# Binding an arginine-rich helical site: a residue-by-residue walkthrough

The residue that stands out at this site is an arginine on one of the target's helices. The starting binder reaches for it from several directions at once, with acidic, polar and backbone groups. A greasy patch lies nearby, so the binder has to satisfy charge and bury hydrophobic surface together.

The target is an SMc04008-like domain-containing protein from Alphaproteobacteria, possibly just one domain of it. The binder is a 64-residue minibinder that makes its contacts mainly through two helices. Nothing here is measured: the structures are computed, and so is every effect, each resting on how a structure prediction model scores the interface.

Target sequence: MTPEIDDKTAAAAFRRLIKHLQHRTDAQNVDLMGLAGFCRNCLGDWVSEASSGTLDREAARHAVYGMPYAEFKARYQQPATAEQLARMDASVAKNRHREELLDEALDESFPASDPPSMTEPGSKD

Starting binder: GSSYEEEIKKQIVATYDEIEAIDDRISELEAGPKSDANKKAIKILKALKKALWKIFEALAKLLH

Co-folded model of the target and the binder:
Amino acid sequence: MTPEIDDKTAAAAFRRLIKHLQHRTDAQNVDLMGLAGFCRNCLGDWVSEASSGTLDREAARHAVYGMPYAEFKARYQQPATAEQLARMDASVAKNRHREELLDEALDESFPASDPPSMTEPGSKD
Amino acid sequence: GSSYEEEIKKQIVATYDEIEAIDDRISELEAGPKSDANKKAIKILKALKKALWKIFEALAKLLH
Repeated sequence: MTPEIDDKTAAAAFRRLIKHLQHRTDAQNVDLMGLAGFCRNCLGDWVSEASSGTLDREAARHAVYGMPYAEFKARYQQPATAEQLARMDASVAKNRHREELLDEALDESFPASDPPSMTEPGSKD
Repeated sequence: GSSYEEEIKKQIVATYDEIEAIDDRISELEAGPKSDANKKAIKILKALKKALWKIFEALAKLLH
């Protein structure tokens, strides 16, 4: 039986997660995507969706990064290499396969710097 | 075939950079007025991003 995580605990853990990612400015989004199929921009999209649009994409990104996204990019983002991008593409394809099984009625799921929102990695329904 | 492979690598990077630039432009429009013109521009830019993503995927397949 999987233990339940109540809303207060989940919120505290999520705040710890984004603070950790804010600290790890060396961890490139392209590498996070290659490893796990999501990145800081994914978390921003999930925040915006969970807010039912009260936080727009830019505000949600700002909350996840701890600064405006354009500033984080200027300070810390390195140019992606072809190898990183190929690894990211292969990783995102794994997300897409699962989403295609769910997404037969919807045709807007695409990888980008912002992954599709239809099925979140690690989400239970 | 390093010359051919290097050209594909350059094209993958260039395509990804273009996708990022389009995403930045979408963000600028989303931060601006919520006019019908801006909503239409965003829709067009999202369609362009979708097309570029397909090109990116095709290029990635050429590198295995």

That arginine is target R57. In the starting design, binder D23 forms salt bridges with R57 and its neighbor R61, S27 hydrogen-bonds to R57, and E30 adds another salt bridge. Binder K49 also sits close to R57, with the same charge. The greasy patch is target L85 and M88, covered by binder I12, Y16, W53 and F56.

## Helix 1, from E83 to the arginines

The binding call for K9->H + E20->T + D23->Q against the target is a large predicted loss. All three residues are on binder helix 1. In the parent sequence, K9 packs on target A82 and salt-bridges E83, E20 hydrogen-bonds to Q77, and D23 holds R57 and R61. The model can't place this variant reliably, so there are no new contacts to read. Glutamine has no charge to offer the two arginines, which may contribute, but with three mutations together none can be singled out. The parent stays.

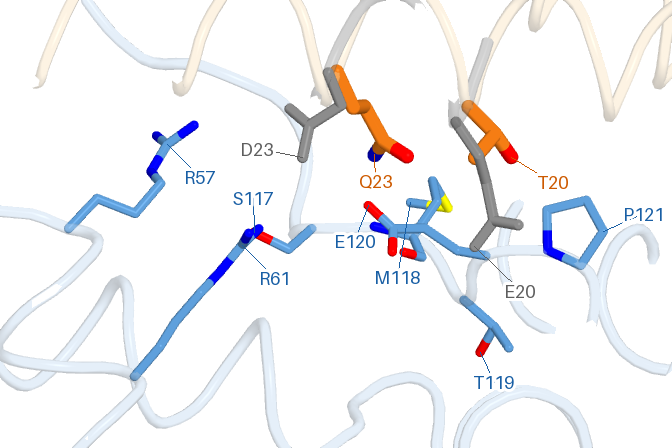
Close-up of D23->Q and E20->T near target R57, R61 and M118, with the old side chain in gray, the new one in orange and the target's residues in blue. Here and below, any dashes link polar atoms that lie close in one sampled model; the discussion ignores those that don't recur across predictions.

## The L85/M88 patch

Binding is evaluated for W53->H, which is predicted to hurt binding, plainly though not drastically. W53, on binder helix 2, packs on target M88. H53 makes only slight contact with D89 and R96. The pose also moves: A60 gains packing on A86, but D23 loses its salt bridges to R57 and R61, and S27 loses its hydrogen bond to R57. A likely reason is that histidine's smaller, more polar ring is a poorer cover for a methionine. The parent is unchanged.

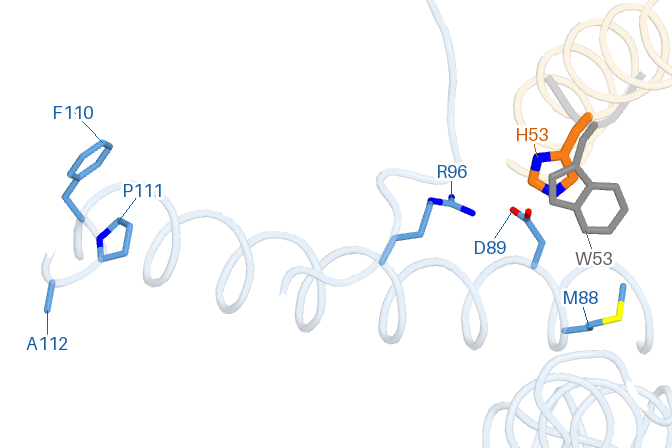
Close-up of W53->H with target M88, D89 and R96 among the residues drawn.

Against the target, the Y16->M variant is predicted to perform far worse than the parent sequence. Y16 sits mid-helix 1 and packs on target L85 and M88. No reliable placement comes out for M16. Methionine is hydrophobic too, so greasiness alone doesn't seem to be enough here; the missing aromatic ring is the probable difference. Y16 stays.

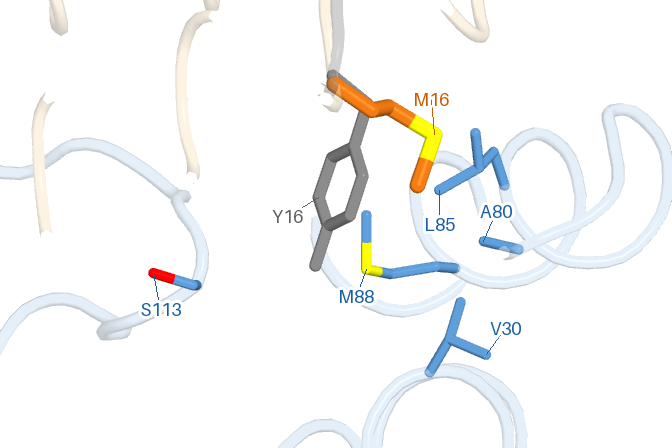
Close-up of Y16->M, the variant laid onto the earlier design's pose, with target L85 and M88 among the residues drawn.

## The polar side of helix 1

Summary for K9->Y + E20->D + S27->A: a large predicted setback. The parent has K9 on A82 and E83, E20 hydrogen-bonded to Q77, and S27 hydrogen-bonded to R57. Once more, the model gives no dependable pose. Tyrosine lacks the positive charge that lysine presents to E83, which could be part of the problem, but this design can't separate the three mutations. None is kept.

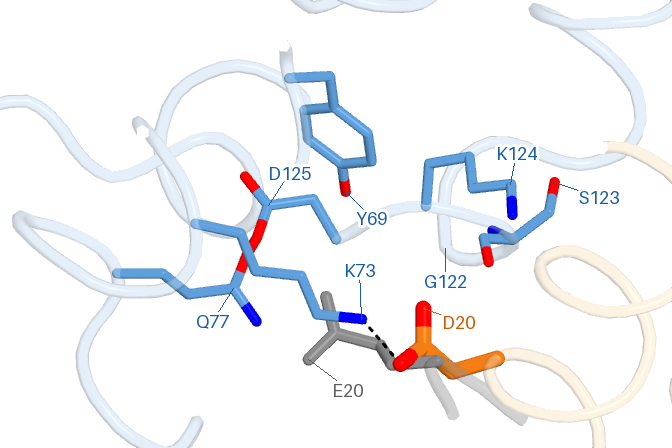
Close-up of E20->D with target K73 and Q77 among the residues drawn.

Judged against the parent sequence, the E20->S variant's hold on the target is predicted to be looser, by a plain margin. This one tests position 20 alone. E20's hydrogen bond to target Q77 disappears, S20 makes only a glancing contact with K73, and the pose shifts. Serine is polar, but it is shorter and uncharged, so it probably can't do glutamate's job here. E20 stays.

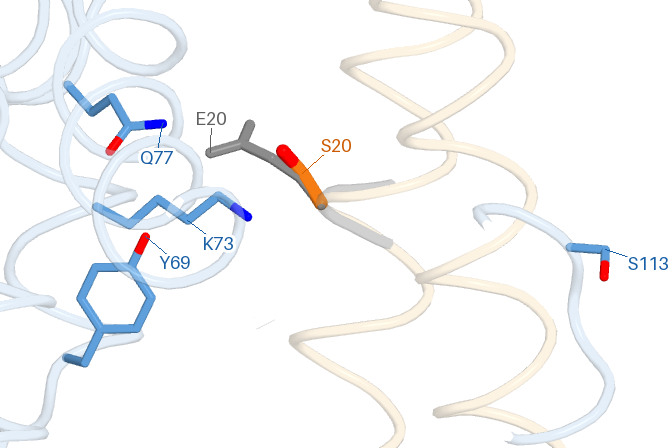
Close-up of E20->S with target K73 and Q77 among the residues drawn.

## Both helices, between E83, D89 and D114

The binding call for K50->F against the target is no predicted change. K50 is on helix 2 and has no steady target contact in this parent, and F50 doesn't find one either, even though the pose shifts. With no contact lost or gained at this position, a flat result is unsurprising. K50 stays.

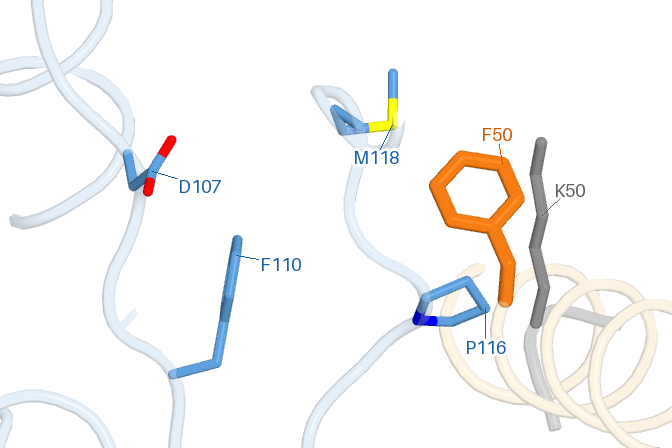
Close-up of K50->F with target D107, F110, P116 and M118.

Binding is evaluated for S27->V + K49->R + A60->G, which is predicted to hurt binding badly. In the parent, S27 hydrogen-bonds to target R57, K49 sits near R57 with a like charge, and A60 packs on D89. The variant has no trustworthy pose. Valine's side chain can't replace serine's hydrogen bond, a plausible contributor, but the blame can't be divided among the three. The parent stands.

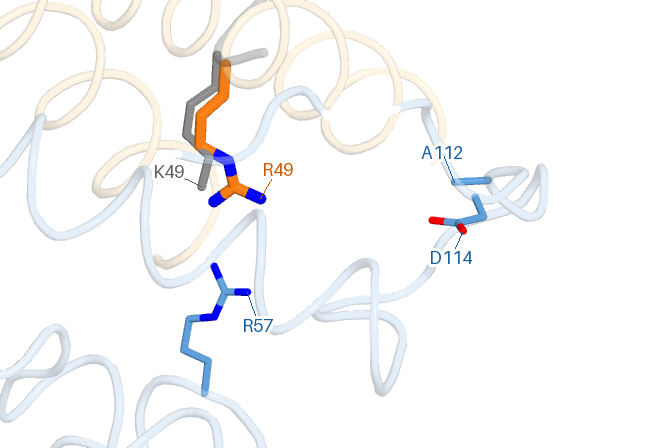
Close-up of K49->R with target R57, A112 and D114.

Against the target, the K9->H variant is predicted to perform far worse than the parent sequence. K9 is the only mutation this time. The parent lysine packs on A82 and salt-bridges E83; with histidine, the complex is no longer placed with confidence. Histidine is shorter and mostly uncharged at neutral pH, so it is likely a weak partner for E83. This result also shows that K9->H alone is enough for a large predicted loss, whatever E20->T and D23->Q added earlier. K9 stays.

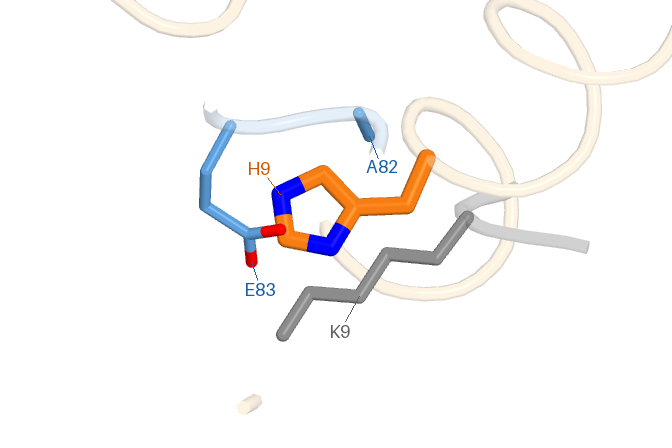
Close-up of K9->H with target A82 and E83.

Summary for K49->P + A60->V: a plain predicted improvement. K49 had been sitting near target R57, positive beside positive, and P49 touches nothing steadily. V60 keeps A60's packing on D89 and adds A86, while the pose shifts. Easing the charge clash and adding a little hydrophobic surface both fit the gain, but the two mutations aren't separated. Both carry forward, so the parent sequence now has P49 and V60.

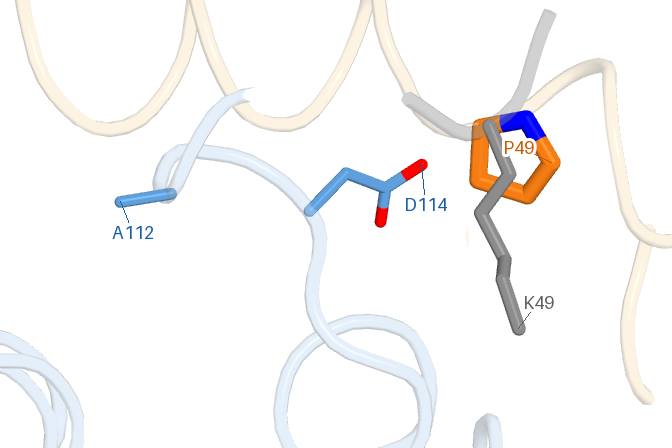
Close-up of K49->P with target A112 and D114.

## R57 and the loop beyond M88

Judged against the new parent, the S27->D + W53->H variant's hold on the target is predicted to be neither firmer nor looser. In this parent, S27 hydrogen-bonds to both R57 and R61, and W53 packs on M88, T119 and P121. D27 turns the hydrogen bonds into salt bridges with the same two arginines, while H53 has no steady contact. The pose shifts, D23 loses its own salt bridges to R57 and R61, and E30 is no longer crowded by the like-charged E58. One reading is that D27's charge offsets the losses, since W53->H alone looked worse in the earlier parent, but the backgrounds differ. Neither mutation is kept.

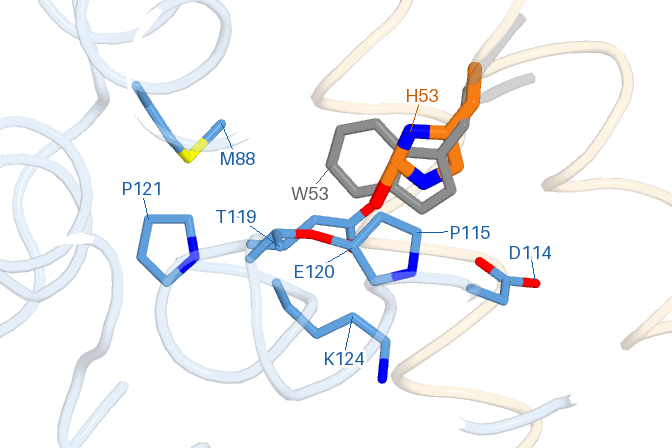
Close-up of W53->H with target M88, T119 and P121 among the residues drawn.

## K73 and the E58 corner

The binding call for E20->Y against the target is a large predicted loss. E20 is busy in this parent: it salt-bridges K73, hydrogen-bonds to Q77, and packs on K73, S123 and K124, while its backbone hydrogen-bonds to K124. The tyrosine variant gets no confident placement. Replacing a negative charge with a neutral ring beside two lysines is the likely trouble. E20 stays.

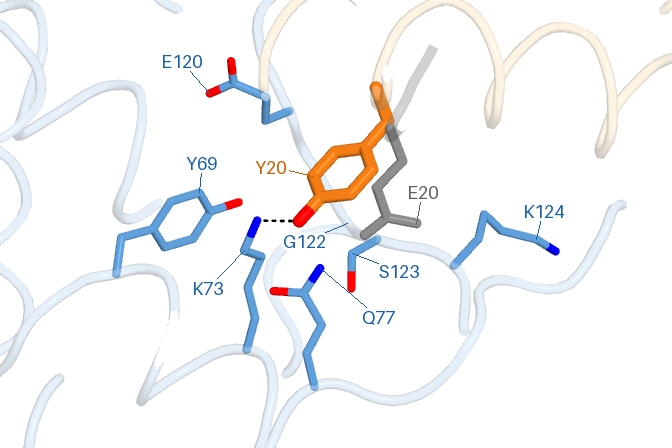
Close-up of E20->Y with target K73, Q77, S123 and K124 among the residues drawn.

Binding is evaluated for E30->Y, which is predicted to help binding, by a plain margin. E30, toward the end of helix 1, salt-bridges target R57 but sits near E58, another acid. Y30 gives up the salt bridge and packs across D56, R57 and E58 as the pose shifts. Tyrosine probably suits this mixed-charge corner better because it offers a broad surface without repelling the acids. Y30 joins P49 and V60 in the parent sequence.

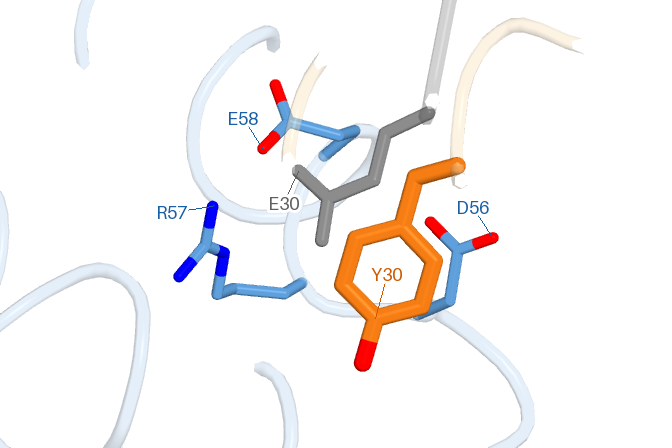
Close-up of E30->Y with target D56, R57 and E58.

## Helix 2 by D89, and the aromatic core

Against the target, the E57->D variant is predicted to perform on par with the parent sequence. E57, on helix 2, only brushes target D89 and F110. D57 ends up close to D89, acid near acid, and the pose shifts. The charge is the same before and after, which may be why little changes. E57 stays for now.

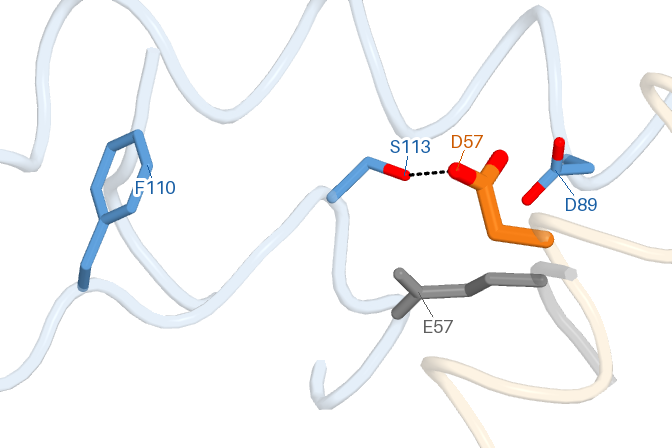
Close-up of E57->D with target D89, F110 and S113.

Summary for P49->A: a neutral predicted change. Neither residue has a steady target contact. The pose shifts and E20 loses its salt bridge with K73, yet the predicted result holds level, and the contacts don't show what makes up for it. P49 stays.

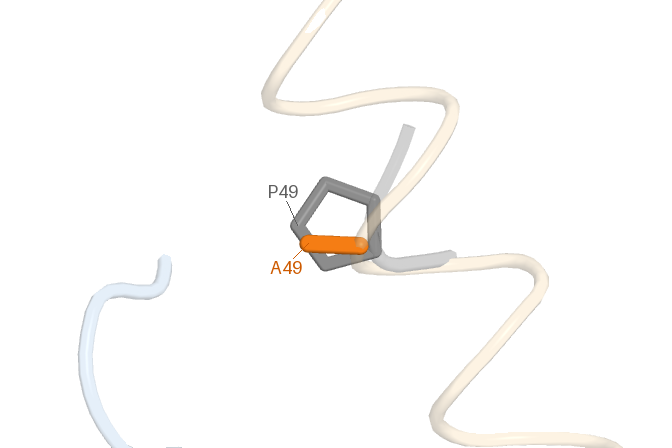
Close-up of P49->A, with no target residue close enough to be drawn.

Judged against the parent sequence, the Y16->W + P49->A + E57->D variant's hold on the target is predicted to be firmer, by a plain margin. Y16 packs on A80, L85, M88 and A112; W16 keeps L85 and M88 and picks up M118. A49 touches nothing steadily, and D57 packs on D89 despite the like charge. E20's salt bridge to K73 is lost again. Since P49->A and E57->D each look neutral alone in this same parent, the larger tryptophan ring is the likeliest source of the gain, though it isn't tested by itself. All three carry forward.

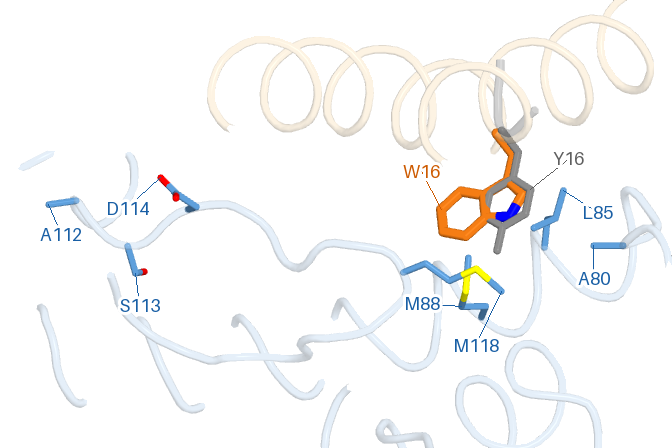
Close-up of Y16->W with target L85, M88 and M118 among the residues drawn.

The binding call for K50->A against the target is no predicted change. Unlike before, K50 now packs on target D114 and salt-bridges it, and A50 loses both contacts as the pose shifts. The contacts don't explain why that costs nothing. K50 stays.

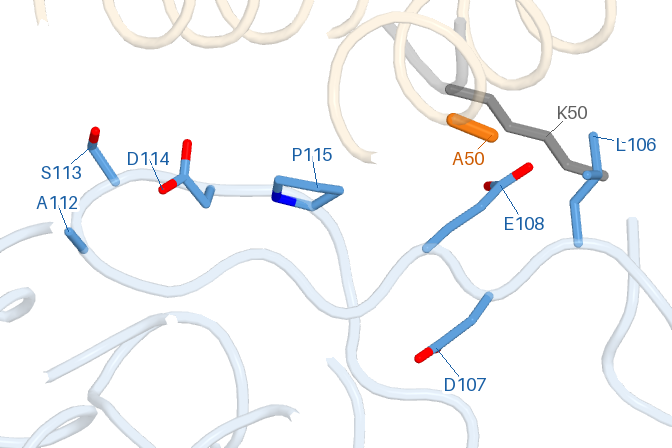
Close-up of K50->A with target D114 among the residues drawn.

Binding is evaluated for E20->D + S27->Q + F56->Y, which is predicted to hurt binding badly. The parent's E20 hydrogen-bonds to Q77, S27 hydrogen-bonds to R57 and E58, and F56 packs on L85, M88 and D89. The variant can't be placed reliably. Tyrosine would bring a polar hydroxyl to a largely greasy contact, a possible factor, but no single mutation can be held responsible. The parent stays.

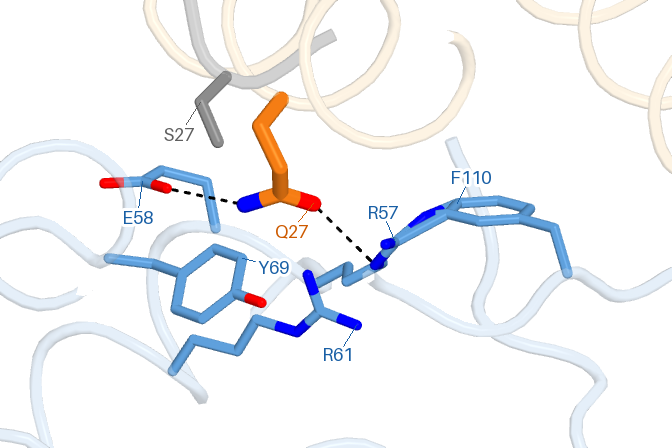
Close-up of S27->Q with target R57, E58 and R61 among the residues drawn.

Against the target, the W16->I variant is predicted to perform far worse than the parent sequence. W16 packs on L85, M88 and M118, and I16 leaves the model without a confident pose. Isoleucine is hydrophobic but has no aromatic ring, so the likely reason is the one suggested for methionine here. W16 stays.

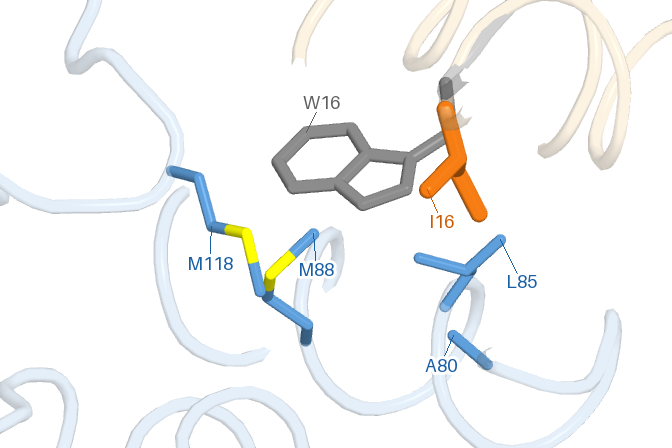
Close-up of W16->I, the variant laid onto the earlier design's pose, with target A80, L85, M88 and M118.

## The best design

The overall best is the design that brought in W16, A49 and D57 on top of Y30 and V60. It is predicted to bind far better than the starting design.

Final binder: GSSYEEEIKKQIVATWDEIEAIDDRISELYAGPKSDANKKAIKILKALAKALWKIFDALVKLLH

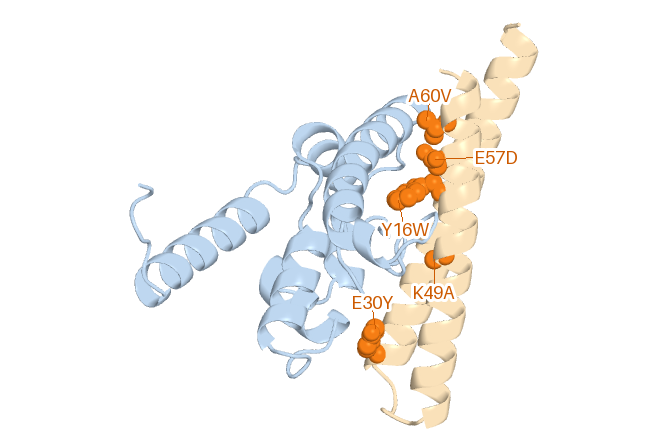
The whole final complex, with the target in pale blue, the binder in pale orange, and the side chains that differ from the start as orange spheres.

## What this target wants from a binder

The predictions favor a large aromatic at position 16 over L85 and M88. Tryptophan looks best, tyrosine works, and methionine and isoleucine both fail badly. W53 and F56 cover the same patch. Histidine at 53 is worse alone and level only alongside S27->D, while F56 has been changed only within a losing group.

At the polar edge, they favor lysine at 9 facing E83, and glutamate at 20 near K73 and Q77. Histidine at 9, and serine or tyrosine at 20, each lose on their own.

Around R57 and R61, an acid at 23 and a small polar or acidic residue at 27 fit the contacts, though neither position is tested alone. At 30, tyrosine is favored over glutamate beside D56 and E58. A positive charge at 49, close to R57, is probably best avoided; proline and alanine there look equivalent.

On helix 2, valine at 60 goes with a gain and glycine with a loss, both in combinations. Positions 50 and 57 look forgiving of the changes tried, so they are poor places to look for large gains. The main things to avoid are losing charge opposite E83 or K73, and swapping the aromatic at 16 for a non-aromatic side chain, however greasy.